Antibody variants against a helix-turn-helix domain-containing protein

The target is a helix-turn-helix domain-containing protein, with this sequence: MDKERLEIPVWEKMNLTVEEAAAYSNIGIRTLQDKLREPGCPFVIKIGNRKLVKRKAFEKYIEQNIRL

The starting antibody Fv has heavy (HC) and light (LC) chains, each numbered sequentially: VH: EVQLLESGGGLVQPGGSLRLSCAASGFTSDDIFMSWVRQAPGKGLEWVSSIDLELDSAYYADSVKGRFTISRDNSKNTLYLQMNSLRAEDTAVYYCAREFYEEEDPTEVMVVWGQGTTVTVSS VL: QAVLTQPASLSASPGASASLTCTLRSGIFVFLQTVYWYQQKPGSPPQYLLRYESFSPKQQGSGVPSRFSGSKDASANAGILLISGLQSEDEADYYCMIDNGFEDVFGGGTKLTVL

Predicted complex (target, then binder):
Amino acid sequence: MDKERLEIPVWEKMNLTVEEAAAYSNIGIRTLQDKLREPGCPFVIKIGNRKLVKRKAFEKYIEQNIRL
Amino acid sequence: EVQLLESGGGLVQPGGSLRLSCAASGFTSDDIFMSWVRQAPGKGLEWVSSIDLELDSAYYADSVKGRFTISRDNSKNTLYLQMNSLRAEDTAVYYCAREFYEEEDPTEVMVVWGQGTTVTVSS
Amino acid sequence: QAVLTQPASLSASPGASASLTCTLRSGIFVFLQTVYWYQQKPGSPPQYLLRYESFSPKQQGSGVPSRFSGSKDASANAGILLISGLQSEDEADYYCMIDNGFEDVFGGGTKLTVL
């Protein structure tokens, strides 16, 4: 059985890497790292030394904080 | 107080190589980002390269990709910029900059710049 | 074209206020970006002044006089550095910067003259 990874588009992933979230959102990597570090960040998942971004929670946070 | 000291600048011919160093002192907290920024004579600031210390990822301006390599020696708290295939357009003062979280409030960020080291690429 | 646009120069009188703008190009939205501000005096390295974030718009300057403040103007798609109570020592070059994706991008700089 080939252990080749499945290619899932970023907009369909449940969780993004920090770099994927930066590319997806047009928010810079420094800004995202600052937000992920803030206590109570609603869209971070910390697993050991690794961080992931909950895509849907991230989208909701952006909508709530940047409204037209 | 955090201090940064750049070294390794000098006069070099086009096509030559230099390695810049940036040594940090007076501080032991983890850094967030380390960067090289240059300024050509009479010109503005131009970002060259950064390293994200958490992701262990290096990023480069298009003008230097494939020629410059940023690296860090964690044991010596030193940032490097290896510059190959140098061109006249690379002539500038090269600054090292470090971004780190404040000790008293880790949501606050400090950015510290070194004094710069001069690179002149000329025949 | 240019990611960040700053006016080349600005003059203001001592005691007045100066509003330095940093305009982002179309397709980059100022509310998604942290705008960093740096001051550079002749013969010296740049110095960090402050940054202004959209999601937590607190001032985060360290050691910077309270007369320096940051803000954003959504209608102009611009970051703004406000310097009130101008002093002669504020005469300097001012650069904005954003983290555009994986890159830092500087504006061209504004030379502030205090007359």

Every structure and binding outcome here comes from computation rather than experiment.

Trial 1 makes LC R51N in the starting design, the first incumbent. This framework arginine forms a salt bridge with target D34. Predicted affinity is diminished, and the incumbent stays. The variant cannot be placed on the target with confidence, but a short, neutral asparagine presumably lacks the reach and charge to pair with the aspartate.

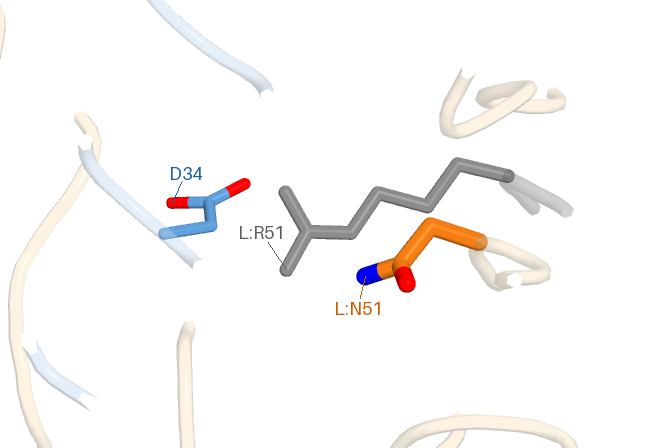
LC R51N beside target D34, with the old side chain gray, the new one orange and the target's residues blue. Throughout, dashed lines are the polar contacts of just the one model drawn; the text follows the consensus of the predictions, so the two can differ.

Trial 2, LC F55D, replaces a CDR-L2 phenylalanine lying against target I27, K35, Y61, N65 and I66. With this mutation, affinity will probably stay put, so the incumbent stands. The aspartate only grazes target N65 and L68, which suggests that the ring contributes less than its broad contact implies.

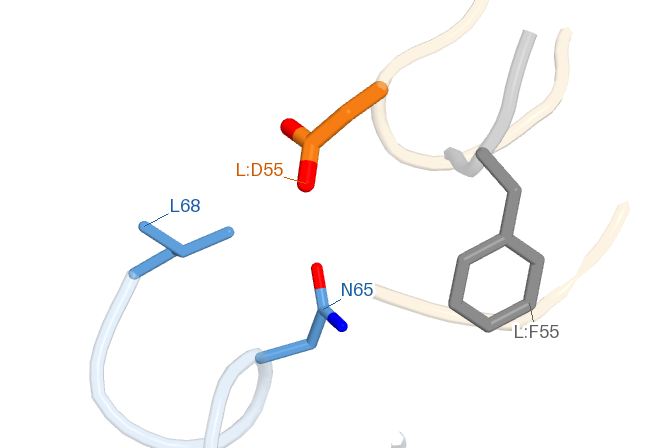
LC F55D near target N65 and L68, with the old binder laid onto the new pose.

Trial 3, HC S57Y, replaces a CDR-H2 serine that hydrogen-bonds to target E19. The variant's predicted engagement with the target fades, and it is set aside. No reliable pose emerges. A bulky tyrosine may be unable to fit where serine presents its hydroxyl to the glutamate.

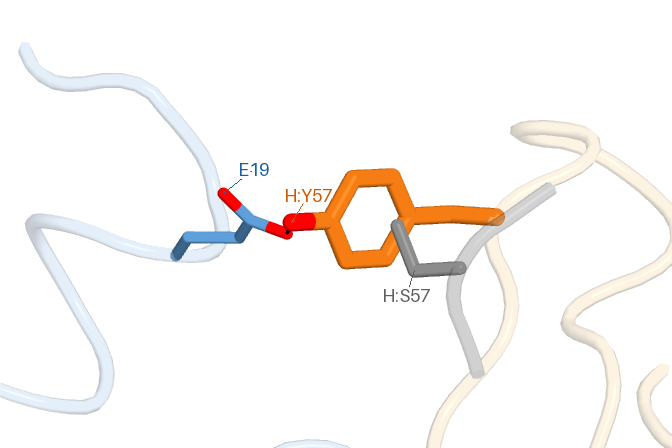
HC S57Y beside target E19.

Trial 4, HC E99M, changes a CDR-H3 glutamate that forms a salt bridge with target R30 but sits near the like charge of target D34. The variant is expected to bind on par with the incumbent and is not kept. Methionine rests against target R30, while the hydrogen bond from HC S35 to that arginine is among the contacts lost. Nonpolar contact and relief of repulsion may offset the missing polar bonds.

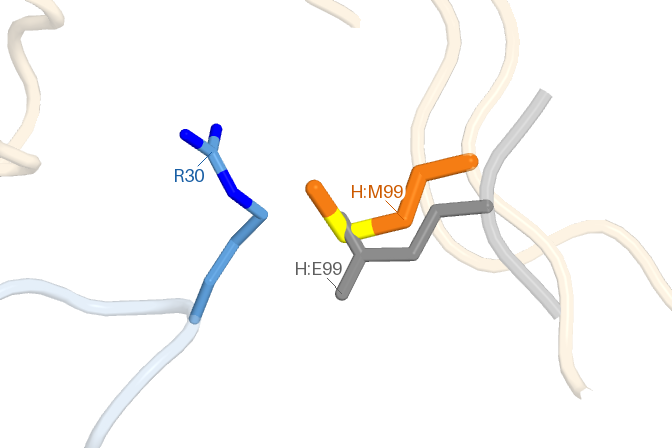
HC E99M beside target R30.

Trial 5, LC N100H, alters a CDR-L3 asparagine with no consistent target contact. Predicted affinity is improved, and the variant becomes the incumbent. Histidine lies against target N26 and hydrogen-bonds to its backbone, and neighboring LC G101 gains a backbone hydrogen bond to the same residue. Securing this target loop plausibly outweighs the contacts lost elsewhere.

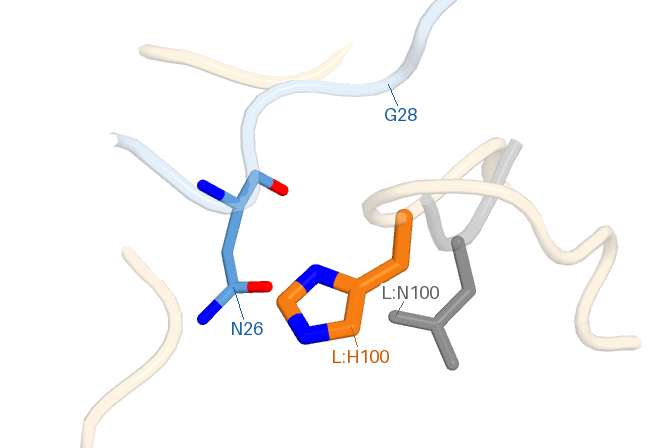
LC N100H beside target N26 and G28.

Trial 6, HC E99D, shortens the glutamate that both touches target R30 and pairs with its charge. With this mutation, affinity is predicted to increase, so it is carried forward. Aspartate keeps the salt bridge, HC S35 regains its hydrogen bond to target R30, and LC D104 settles against that arginine. The shorter acid may leave these neighbors more room to gather around it.

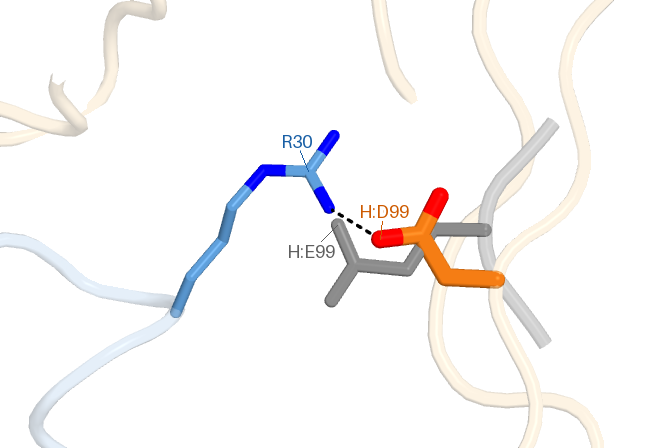
HC E99D beside target R30.

Trial 7, LC F55E, returns to the CDR-L2 phenylalanine, which now touches only target N65. Modelled engagement remains steady, and the incumbent is unchanged. Glutamate finds no lasting partner on the target. Since either acid can stand in for the ring, this position appears to carry little of the interface.

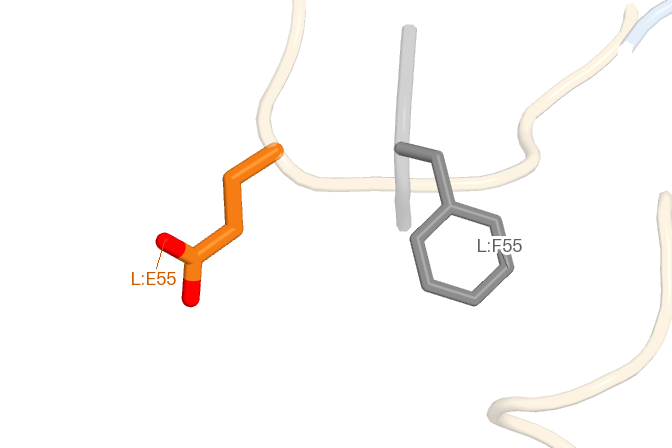
LC F55E with the old binder laid onto the new pose and no target residue close enough to draw.

Trial 8 combines HC E54D + HC D99W. The CDR-H2 glutamate lies against target K51 in a salt bridge, and the CDR-H3 aspartate pairs with target R30. The variant is expected to bind more strongly than the incumbent, and both mutations are adopted. HC D54 only brushes target Q33, while HC W99 rests against target R30. Elsewhere, LC F29 gains contact with target I66. An aromatic ring is a good partner for arginine, but both of the replaced salt bridges are gone, and this trial alone cannot credit either mutation.

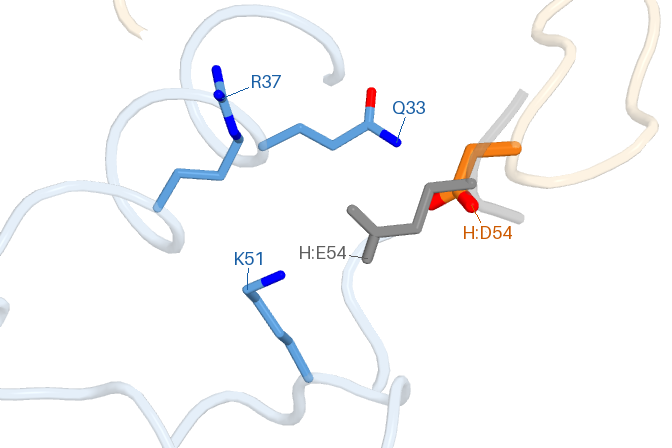
HC E54D with target Q33, R37 and K51.

Trial 9, HC L55A, trims a CDR-H2 leucine nestled against target V18, E19 and I29. Predicted affinity is greatly diminished, and leucine stays. Alanine hardly reaches target E19 and Q33. The size of the loss suggests that covering the hydrophobic patch at target V18 and I29 matters a great deal, and that a methyl group is too small to do it.

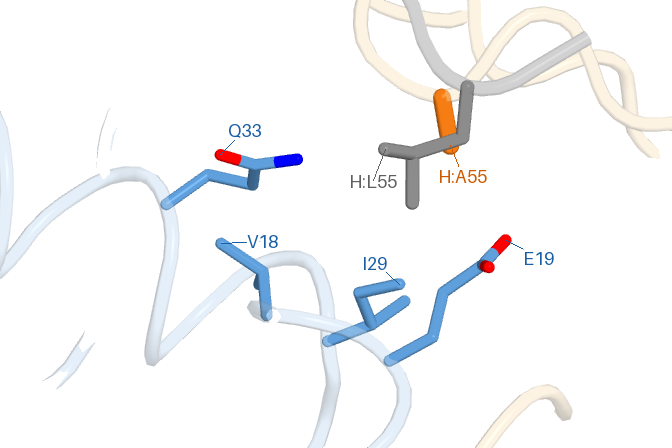
HC L55A with target V18, E19, I29 and Q33.

Trial 10, LC E53Y, replaces a CDR-L2 glutamate close to the acidic target residues D34 and E38. With this mutation, affinity is predicted to increase, giving a new incumbent. Tyrosine lies along target T31 and K35 and hydrogen-bonds to target Y61. It probably helps both by removing charge repulsion and by supplying a ring and hydroxyl that fit this surface.

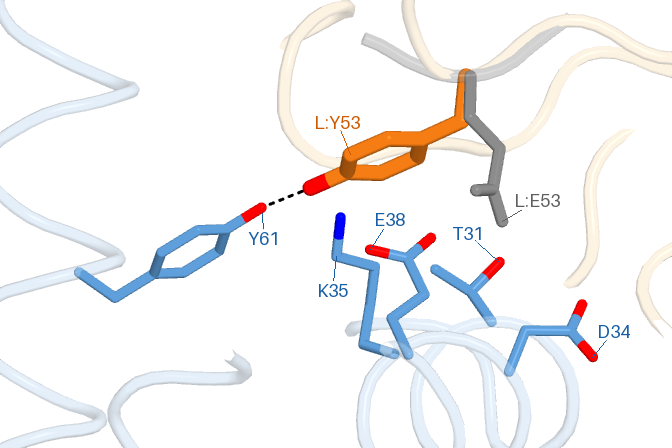
LC E53Y with target T31, D34, K35, E38 and Y61.

Trial 11, LC M97Y, enlarges a CDR-L3 methionine in marginal contact with target R30. Predicted engagement fades, and the mutation is dropped. Tyrosine makes no stable target contact, while HC L55 loses touch with target E19 and LC L32 with target N65. The ring may displace the surrounding loops, at a cost that new polar contacts from HC D54 do not repay.

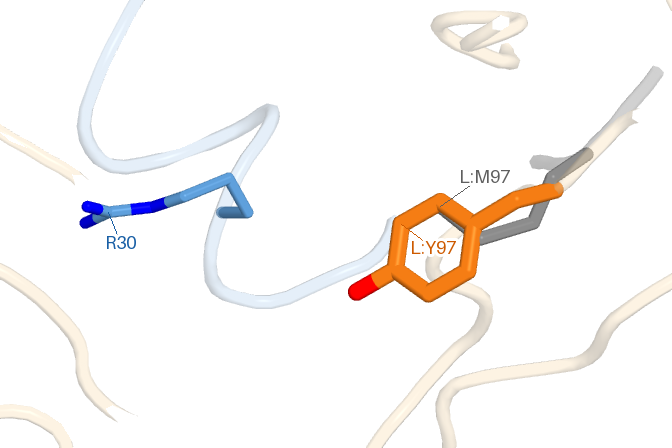
LC M97Y near target R30.

Trial 12, LC F29N, changes the CDR-L1 phenylalanine that touches target I66. The variant is expected to bind about as well as the incumbent, which remains in place. Asparagine still meets target I66 and adds a hydrogen bond to the backbone of target R67. That bond may compensate for the smaller nonpolar surface.

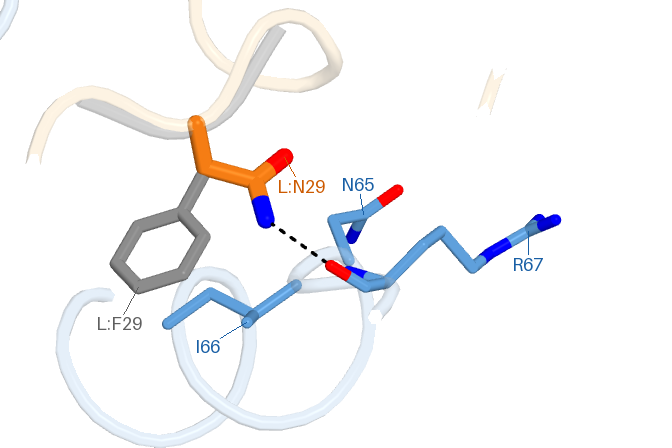
LC F29N with target N65, I66 and R67.

Trial 13, LC R51S, again replaces the framework arginine paired with target D34. Predicted affinity is diminished, and arginine stays. Serine holds no contact with the target. Asparagine and serine both fall short here, in different backgrounds, which points to a need for a long, positive side chain.

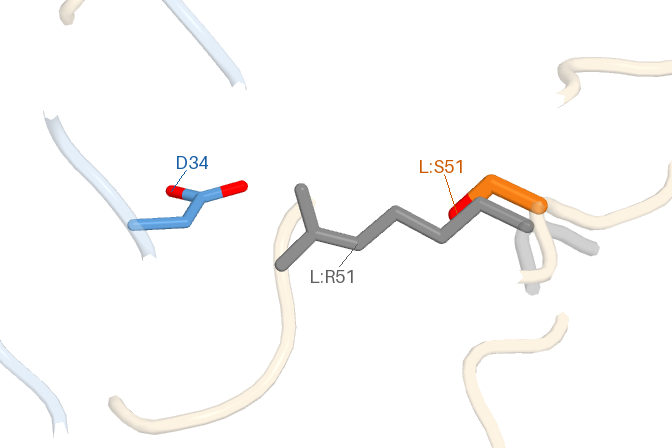
LC R51S beside target D34.

Trial 14, HC W99D, puts aspartate back in place of the tryptophan lying against target R30. With this reversal, affinity is predicted to stay put, so the incumbent keeps tryptophan. The salt bridge to target R30 returns, as does the hydrogen bond from HC S35. Charge pairing and aromatic contact thus seem comparable here. By inference, HC E54D is the likelier source of the gain in trial 8, although the background has since changed and its sparse contacts do not explain a benefit.

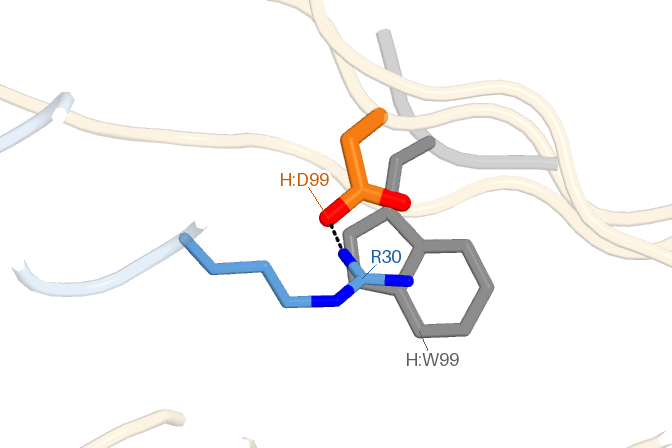
HC W99D beside target R30.

Trial 15 combines LC L32F + LC F102T. The CDR-L1 leucine touches target I27, I62, N65 and I66, and the CDR-L3 phenylalanine covers target E19, A22, A23 and I29. Modelled engagement fades, and neither mutation is kept. LC F32 preserves the leucine's contacts and adds target Y61, whereas LC T102 retains only target I29. Uncovering the helix face at target A22 and A23 is a plausible cause, but the two mutations are not tested separately.

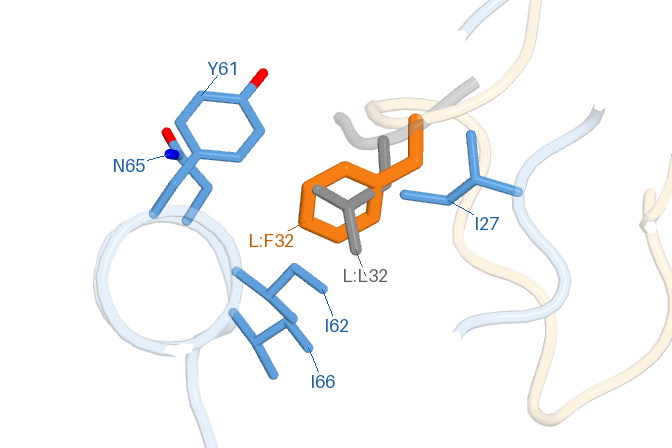
LC L32F with target I27, Y61, I62, N65 and I66.

Trial 16, HC Y101N, replaces a CDR-H3 tyrosine resting against target R37. Binding is expected to be on par with the incumbent, which keeps its tyrosine. Asparagine has no persistent target contact, so the ring's contact with this arginine appears dispensable.

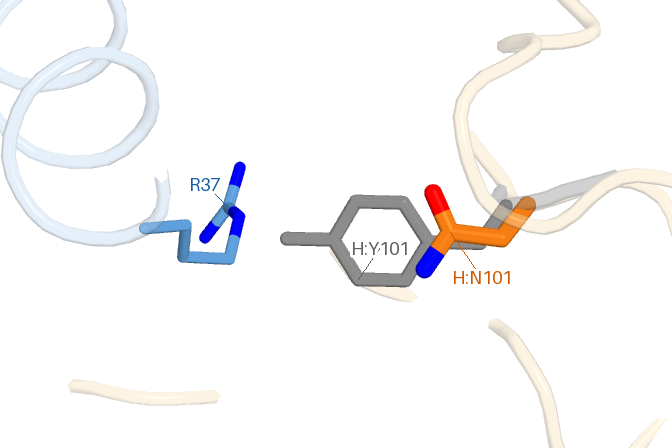
HC Y101N near target R37.

Trial 17, LC D104S, replaces a CDR-L3 aspartate that forms a salt bridge with target R30. Predicted affinity is greatly diminished, and the incumbent stands. The variant has no dependable pose from which to read contacts. With tryptophan at HC position 99, LC D104 is the only binder acid paired with target R30, so its removal may leave an enclosed positive charge unbalanced.

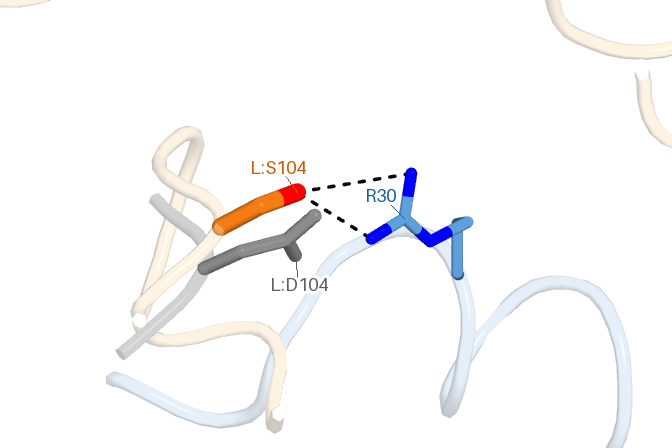
LC D104S beside target R30.

The best design overall is the incumbent from trial 10, carrying HC E54D + HC E99W + LC E53Y + LC N100H. It is predicted to bind far better than the start, and its interface is modelled with confidence. Its sequence is: VH: EVQLLESGGGLVQPGGSLRLSCAASGFTSDDIFMSWVRQAPGKGLEWVSSIDLDLDSAYYADSVKGRFTISRDNSKNTLYLQMNSLRAEDTAVYYCARWFYEEEDPTEVMVVWGQGTTVTVSS VL: QAVLTQPASLSASPGASASLTCTLRSGIFVFLQTVYWYQQKPGSPPQYLLRYYSFSPKQQGSGVPSRFSGSKDASANAGILLISGLQSEDEADYYCMIDHGFEDVFGGGTKLTVL

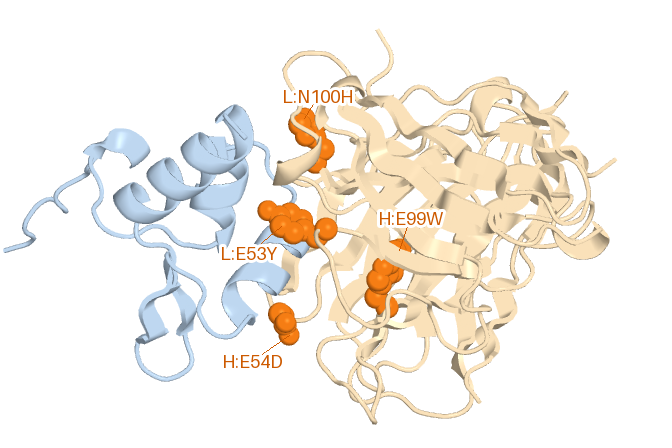
The final complex, with the target pale blue, the binder pale orange and the side chains that differ from the start as orange spheres.

Against this target, the predictions favor complementary charges: an acid at LC 104 for target R30, and arginine at LC 51 for target D34. Beside target R30, HC 99 accepts tryptophan or aspartate about equally, with aspartate preferred to glutamate. They also favor a substantial hydrophobic side chain, such as leucine, at HC 55 over target V18 and I29, tyrosine at LC 53 reaching target Y61, histidine at LC 100 against target N26, and a small hydrogen-bond donor at HC 57 for target E19. Aspartate at HC 54 and phenylalanine at LC 102 have less direct support, while LC 29, LC 55 and HC 101 tolerate the polar replacements tried.

The predictions argue against an acid at LC 53 near target D34 and E38, the bulk of tyrosine at HC 57 or LC 97, and short neutral residues at LC 51. Above all, they disfavor shrinking HC L55 or removing the charge of LC D104.